Nanobody variants against the ABC transporter ATP-binding protein NatA

Target, NatA from Jeotgalibaca dankookensis: MRLKEGTPMFKIEGLSFQFDHEEIIQDLNFTMKSGTLACVIAPNGTGKTTLFRLIANRLKKNVGQIVIDGYDSHERVVFNSRLFFMEDAQRLTESFSALENLEVIKELWESTVDINEVVQLLQMESFQHKKVKKMSLGMRQKVLIAAAIVSDAQLLIFDEPLNALDLKNITLINALFLSLKKQGKMILLSSHNIYDLLEVTDNLYFLYQGKMRAVPNQLETIKAHYFELFN

Starting nanobody, numbered sequentially along the chain: QVQLQESGGGVVGPGGSLRLACAFSGRISSRIIPAWFRQTPGEERDFVAAIYKREGRTSYGDFVEGRFTITRDNAKNTVNLQMNFLKPEDTADYYCAAIVLTDGSEIYEYWGQGTQVTVSS

Predicted starting complex, target first:
């Protein structure tokens, strides 16, 4: 299916979800065009991870529609082949090396991405043969980002992807996010620290009362609205 | 929901050969990567081999040094590990594992109960 000019590549319409009779997501609407990065900001416990799990078909929504490239989320195999979401680095196979984990991802997503190029882009040469269980948290985070790139998925979802990284690696990964956007990828991520992501973020949202609320990507406006909504 | 059963372990002299088999059963509804691991007492599990959907693509742990070969029989839902030129340090419990991608794009690991290989001098 070809997208027409102005048609969103990724769309959520009227999404609702409750857990233990508490409504976590309430008539949420959201869209992304190809080649964009959207950042979701909210305090912990407001439903960011729940939203990502709903998008990835790991939680059953009560109502609503989620579509990638014209495929509805009910078409689970073709829909989920177009996204990558690994909730945290602890979901990696710990007895495998970094390189072996990337081979698993390449196989499971039927990707043609050159793993050696990704290793070079993320500067992983020195630890690519190290078992994940012996890696620092920052090394594991790089493996997770590498896995997302290796998947070749159209929608890359990250929950706090810059957490546990030093400034050198944050700069490296932001440059990679810019490159992925130029390739037409959609990047949907959460963060509680906007400073690290300001220059790469196209669209910024607060997750508030179960809805996405768009915010201008200007630091003082972001601060003012955050204080107004969450203080 | 994937069940794994190993067989073929035993006792062999140095330089000998053994062939391990792993039978897969249960719900095999998603993409799956079979693998072998081994564990000696007091040590963590160590990667031995994995075989990917494309039959020419395999991965081996460094200690294998060309001595082991992993193969897959899709018709029988089995994965085999041919072990040649066995050394006393290959003595371990050998575990079959499956890495499975679910319909929600989650990765799960399933493990068999293990089969003992003893290489005695």
């Amino acid at each position: 299916m070809r997208l027409k000019e102005g048609t969103p590549m990724f769309k959520i319409e009227g999404l609702s979800f409750q857990f233990d009779h508490e409504e976590i997501i309430q008539d949420l609407n959201f869209t992304m065009k190809s080649g964009t990065l959207a950042c979701v900001i909210a305090p912990n416990g407001t439903g960011k991870t729940t939203l990502f799990r709903l998008i990835a078909n790991r939680l059953k929504k009560n109502v609503g529609q989620i579509v990638i490239d014209g495929y509805d989320s009910h078409e689970r195999v073709v829909f989920n082949s177009r996204l990558f979401f690994m909730e945290d680095a602890q979901r990696l196979t710990e007895s495998f090396s970094a390189l072996e984990n990337l081979e698993v991802i390449k196989e499971l997503w039927e990707s043609t991405v050159d793993i050696n190029e990704v290793v070079q882009l993320l500067q992983m040469e020195s630890f690519q043969h190290k078992k994940v269980k012996k890696m620092s948290l920052g090394m594991r985070q790089k493996v997770l980002i590498a896995a997302a790139i290796v998947s070749d998925a159209q929608l890359l979802i990250f929950d706090e992807p810059l957490n546990a990284l030093d400034l050198k690696n944050i700069t490296l990964i932001n440059a990679l996010f810019l490159s992925l956007k130029k390739q037409g990828k959609m990047i949907l991520l959460s963060s509680h620290n906007i400073y690290d992501l300001l220059e790469v973020t196209d669209n910024l949202y607060f997750l508030y009362q179960g809805k996405m609320r768009a915010v201008p990507n200007q630091l003082e406006t972001i601060k003012a609205h955050y204080f107004e909504l969450f203080n | 929901q994937v069940q794994l059963q190993e067989s073929g372990g035993g006792v062999v002299g140095p330089g000998g050969s053994l062939r391990l088999a792993c039978a897969f059963s249960g719900r095999i509804s998603s993409r799956i990567i079979p693998a072998w691991f081994r564990q000696t007492p007091g040590e963590e599990r160590d990667f031995v081999a994995a075989i990917y959907k494309r039959e020419g693509r395999t991965s081996y742990g460094d200690f294998v040094e060309g001595r082991f070969t992993i193969t897959r029989d899709n018709a029988k839902n089995t994965v085999n590990l041919q072990m040649n030129f066995l050394k006393p340090e290959d003595t371990a419990d050998y575990y079959c594992a499956a890495i499975v991608l679910t319909d929600g794009s989650e990765i799960y690991e399933y493990w068999g109960q293990g089969t003992q290989v003893t290489v005695s001098s």

All structures and binding outcomes described here were computed, and none was measured.

The replacement E55Q, in CDR2, gave a better predicted binder than the starting design. Neither glutamate nor glutamine held a steady target contact, so contacts did not explain the gain. Removing a negative charge may have helped, since CDR2 faced the target's acidic Glu103, Glu107 and Glu110. This variant became the reference.

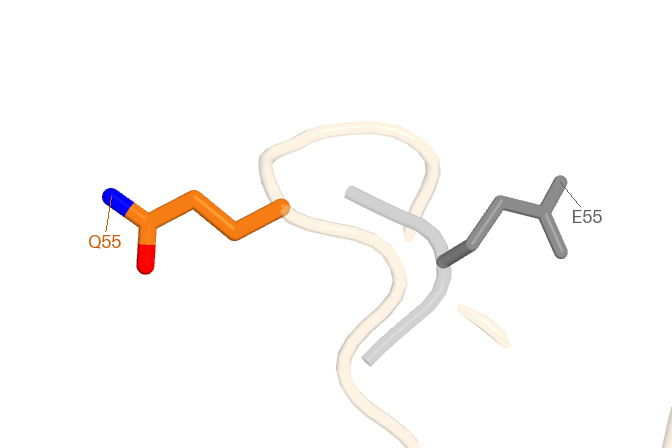
E55Q with the old binder overlaid on the new pose, old side chain gray and new orange; target residues, blue in other close-ups, are too distant to be drawn. Each close-up shows one of several predicted models, with close polar atoms joined by dashes; the discussion ignores those that don't recur across predictions.

Y52R, R54E and R57A, made together in CDR2, ranked worse than the reference and were dropped. Arg52 still lay against the target's Glu107, as the tyrosine had. However, Glu54 lost the arginine's backbone hydrogen bond to Glu107 and its packing against Glu110, while Ala57 lost a salt bridge to Glu107. Less positive charge facing an acidic patch was a plausible cause, although no single replacement could be blamed.

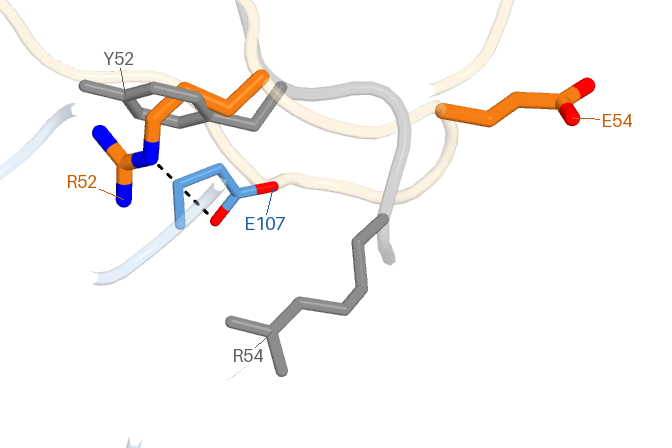
R54E and Y52R near the target's Glu107, with the old binder overlaid on the new pose.

D103E, in CDR3, was disfavored by the calculation and was not kept. Aspartate had both packed against the target's Arg76 and formed a salt bridge with it, whereas glutamate retained only the bridge. With the charge unchanged, the extra methylene probably made for a looser fit.

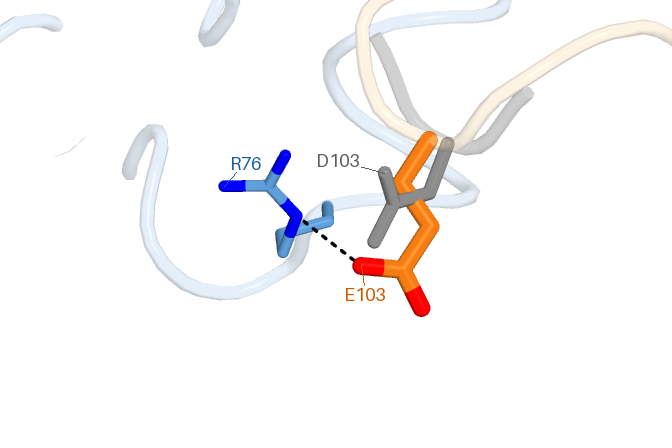
D103E beside the target's Arg76.

With S105Y, in CDR3, the ranking stayed about the same, and so the reference stood. Serine had hydrogen-bonded to the target's Asn80 and, through its backbone, to Arg58, while touching Trp109. Tyrosine gave up those bonds and rested against Asn80, Ser81 and Trp109, and the binder's Asp103 lost its hold on Arg76. Broader packing appeared to offset the lost polar contacts.

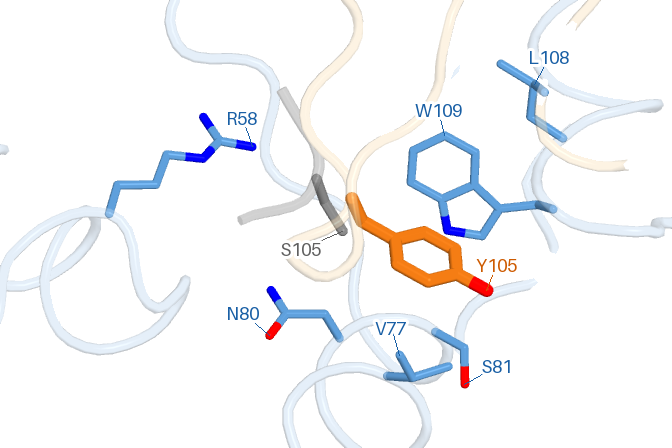
S105Y among the target's Arg58, Val77, Asn80, Ser81, Leu108 and Trp109.

S30T, in CDR1, produced a poorer predicted binder and was discarded. Serine had only grazed the target's Leu108, and threonine made no lasting contact. The salt bridge from the binder's framework Asp46 to the target's Lys131 also disappeared. The branched side chain may have shifted the pose, but the local contacts explained little.

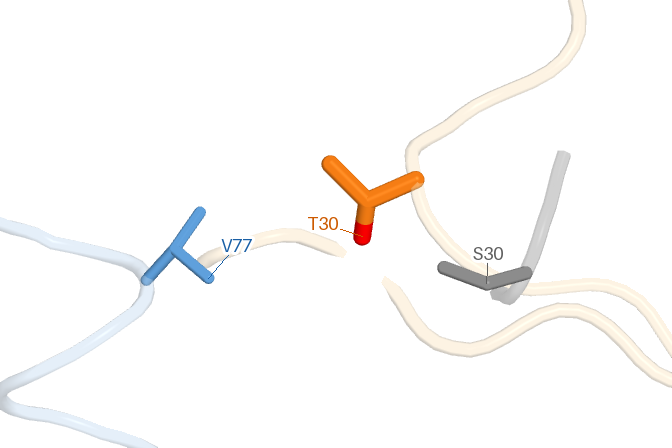
S30T near the target's Val77, with the old binder overlaid on the new pose.

I107W, in CDR3, ranked far worse and was set aside. Isoleucine had leaned on the target's Leu108. Tryptophan instead reached Met86 and Ile105, with hydrogen bonds to Thr93 and the backbone of Arg91. The binder's Tyr52 and Ile99 gained packing, but its Ser105 lost the hydrogen bond to Asn80. The bulky indole probably fitted only at the cost of strain, which the added contacts could not repay.

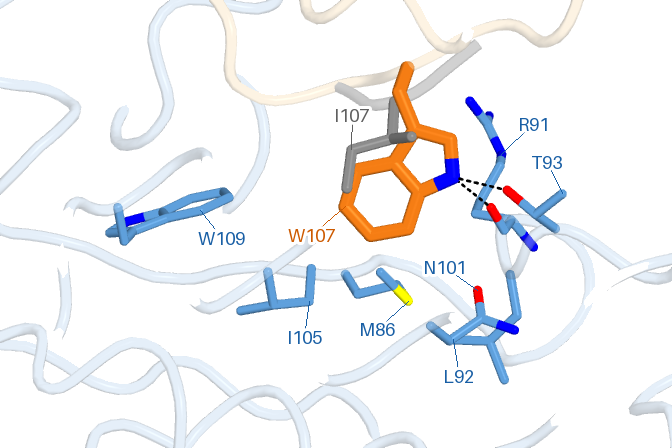
I107W among the target's Met86, Arg91, Leu92, Thr93, Asn101, Ile105 and Trp109.

The calculation disfavored E106D, in CDR3, which left the reference in place. Aspartate preserved the packing against the target's Arg58 and the salt bridge to Arg91, and it avoided glutamate's close approach to the like-charged Glu87. Elsewhere, the binder's Arg57 lost its bridge to Glu107 and its Glu109 left Thr93. A shorter side chain may have held its partners only by pulling the binder out of position.

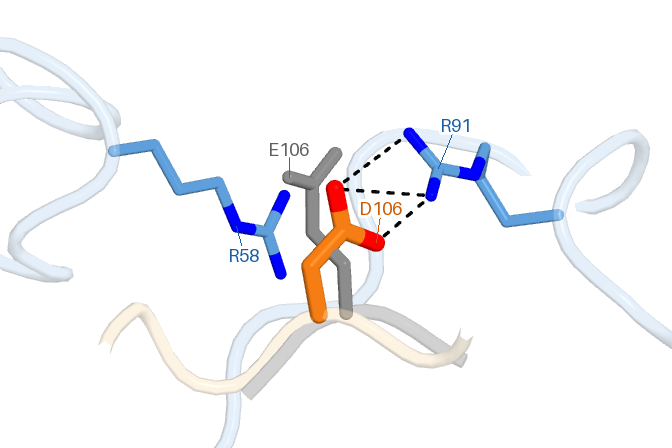
E106D with the target's Arg58 and Arg91.

R54D in CDR2, combined with G104N and E109N in CDR3, ranked about level with the reference and was not adopted. Asp54 lost the arginine's contacts with the target's Glu107 and Glu110, and Asn109 only brushed Thr93, where glutamate had packed. Asn104 kept glycine's backbone bond to Arg58, added packing against Asn57 and Arg58, and hydrogen-bonded to Arg76. The binder's Asp103 traded its Arg76 salt bridge for backbone bonds. Gains and losses may have cancelled.

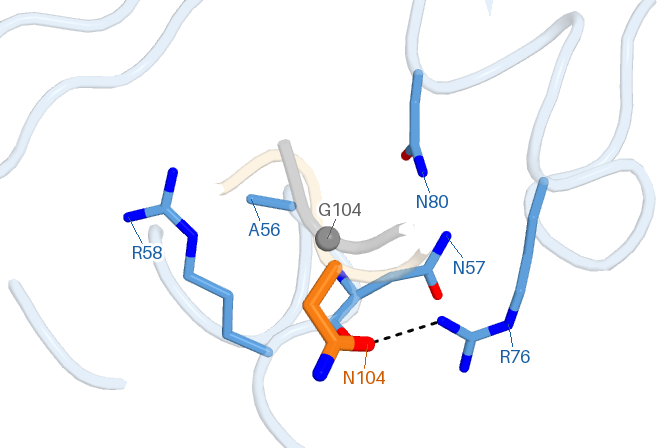
G104N among the target's Ala56, Asn57, Arg58, Arg76 and Asn80.

K53P in CDR2, paired with S105Y in CDR3, was favored by the calculation. Proline packed against the target's Glu107, where lysine had made a backbone hydrogen bond. Tyr105 again exchanged serine's hydrogen bonds for packing against Asn80, Ser81 and Trp109. The binder's Tyr52 gained contact with Glu103, and its Gly104 moved a backbone bond from Arg58 to Asn80. Because S105Y alone had been neutral, the gain likely came from proline, perhaps by stiffening CDR2, or from the combination. Both replacements entered the reference.

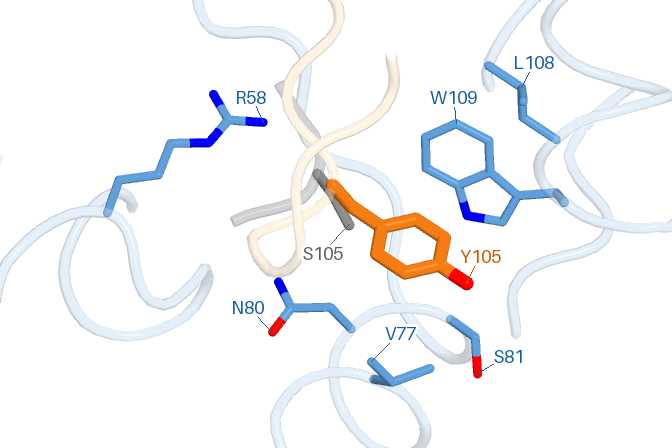
S105Y with the target's Arg58, Val77, Asn80, Ser81, Leu108 and Trp109.

Y52Q and P53T in CDR2, with L101S in CDR3, made a much poorer predicted binder, and none was retained. Gln52 kept contact with the target's Glu107 but lost Glu103, and Thr53 replaced proline's packing on Glu107 with a backbone bond. Ser101 touched Leu108 but no longer reached Trp109, as leucine had. The salt bridges from the binder's Asp46 to Lys131 and from its Arg57 to Glu103 also went. The combined loss of nonpolar surface probably mattered, though the individual costs could not be separated.

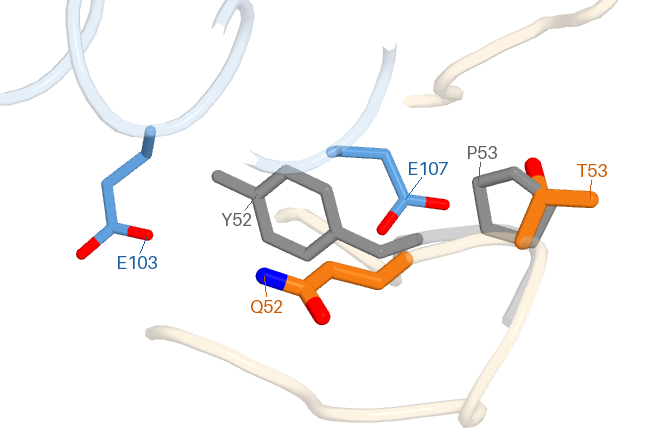
Y52Q and P53T beside the target's Glu103 and Glu107.

E109F, in CDR3, ranked better and became the reference. Glutamate had packed against the target's Thr93, while phenylalanine covered both Thr93 and Phe96. The binder's Phe47 also gained contact with Phe96, and its Tyr105 with Val77, although a few contacts elsewhere were lost. An aromatic ring likely suited this partly hydrophobic target loop better than a carboxylate, which is costly to bury.

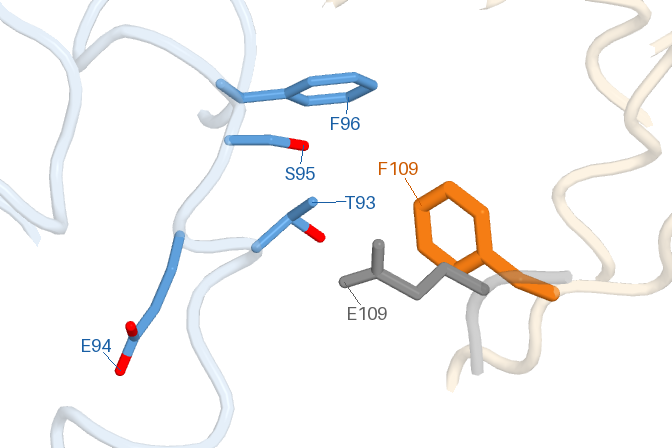
E109F beside the target's Thr93, Glu94, Ser95 and Phe96.

I28V and I33V in CDR1, together with G104N in CDR3, yielded a better predicted binder, and all three were carried forward. Position 28 had no steady target contact before or after. Val33 stayed against the target's Glu107 and Leu108 but lost Val104. Asn104 kept glycine's backbone bond to Asn80, packed against Asn57, and added hydrogen bonds to Arg76 and the Asn57 backbone. The binder's Arg31 gained contacts with Leu108 and Glu110, while its Ile107 left Leu108. Asparagine's polar network was an attractive explanation, but G104N was never tried alone and had earlier been part of a neutral variant.

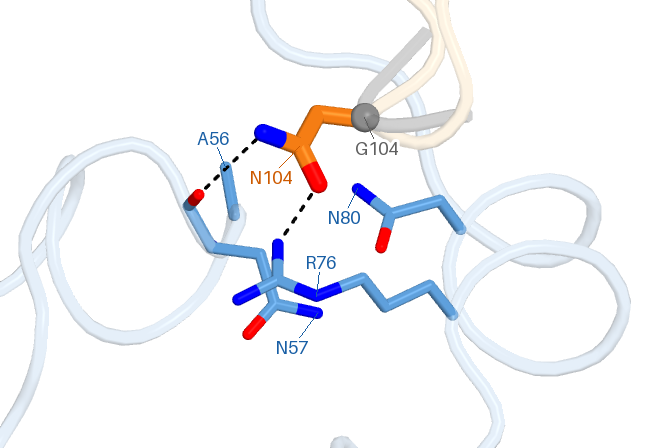
G104N with the target's Ala56, Asn57, Arg76 and Asn80.

E106W, in CDR3, was disfavored by the calculation and was not taken further. In this reference, glutamate both packed against the target's Arg58 and formed a salt bridge with it. Tryptophan lay against Arg58 and Arg91 but could not pair with their charges. Hydrogen bonds from the binder's Arg31 to Leu108 and from its Asn104 to Asn80 were also lost. This basic site seemed to prefer an acid of glutamate's length.

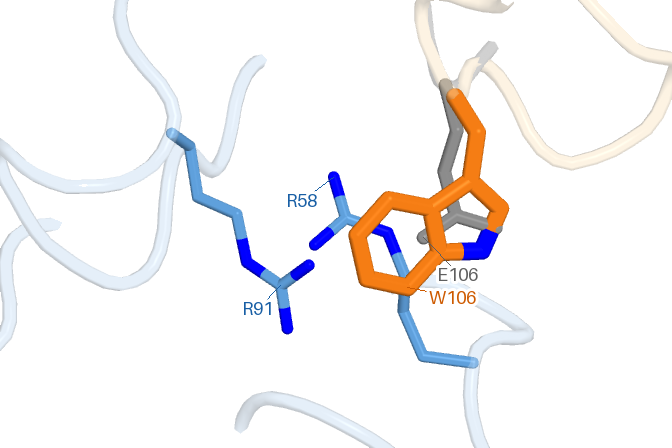
E106W against the target's Arg58 and Arg91.

D103Y and Y105R, both in CDR3, ranked worse and were dropped. Tyr103 traded aspartate's contact with the target's Val77 for packing on Arg76 and a backbone bond to Asn80. Arg105 kept tyrosine's contacts with Asn80, Ser81 and Trp109 and bonded to the Asn80 backbone, but it too lost Val77. The binder's Asn104 lost its packing on Asn57 and its bond to Asn80. Removing an acid and adding a base near the target's arginines may have hurt, though neither replacement was isolated.

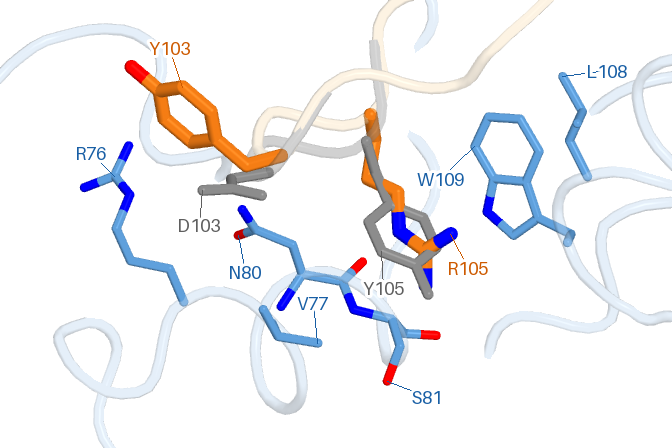
Y105R and D103Y among the target's Arg76, Val77, Asn80, Ser81, Leu108 and Trp109.

The best design carried I28V, I33V, K53P, E55Q, G104N, S105Y and E109F. It ranked far better than the start, with a confidently predicted interface.

Final nanobody: QVQLQESGGGVVGPGGSLRLACAFSGRVSSRIVPAWFRQTPGEERDFVAAIYPRQGRTSYGDFVEGRFTITRDNAKNTVNLQMNFLKPEDTADYYCAAIVLTDNYEIYFYWGQGTQVTVSS

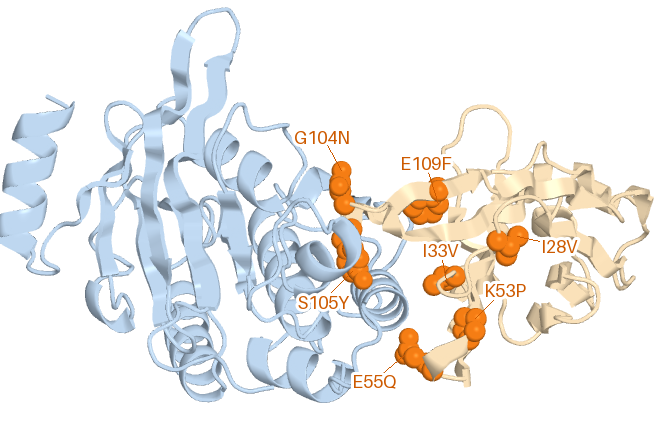
The final complex, with the target pale blue, the binder pale orange and side chains that differ from the start as orange spheres.

Along the target helix bearing Glu103 and Glu107, the predictions favored designs with Tyr52 and Pro53 for packing, Arg54 and Arg57 for salt bridges, and neutral Gln55, which in the final model hydrogen-bonded to both glutamates. The target's Leu108 and Trp109 were met by moderately sized aliphatic side chains at binder positions 33, 101 and 107, with Arg31 bonding to the Leu108 backbone. Around the target's Arg58, Arg76 and Asn80, the favored CDR3 offered a short acid at 103, an amide at 104, an aromatic ring at 105 and glutamate at 106. The target's Thr93 and Phe96 suited nonpolar partners, namely the binder's Phe109, Ile99, Phe37 and Phe47, while its Asp46 paired with the target's Lys131.

The calculation disfavored tryptophan at binder positions 106 or 107, threonine at 30, and changes in acid length at 103 or 106. It also disfavored combinations that reduced the positive charge of CDR2, put polar residues at 52, 53 and 101, or replaced Asp103 and Tyr105 together.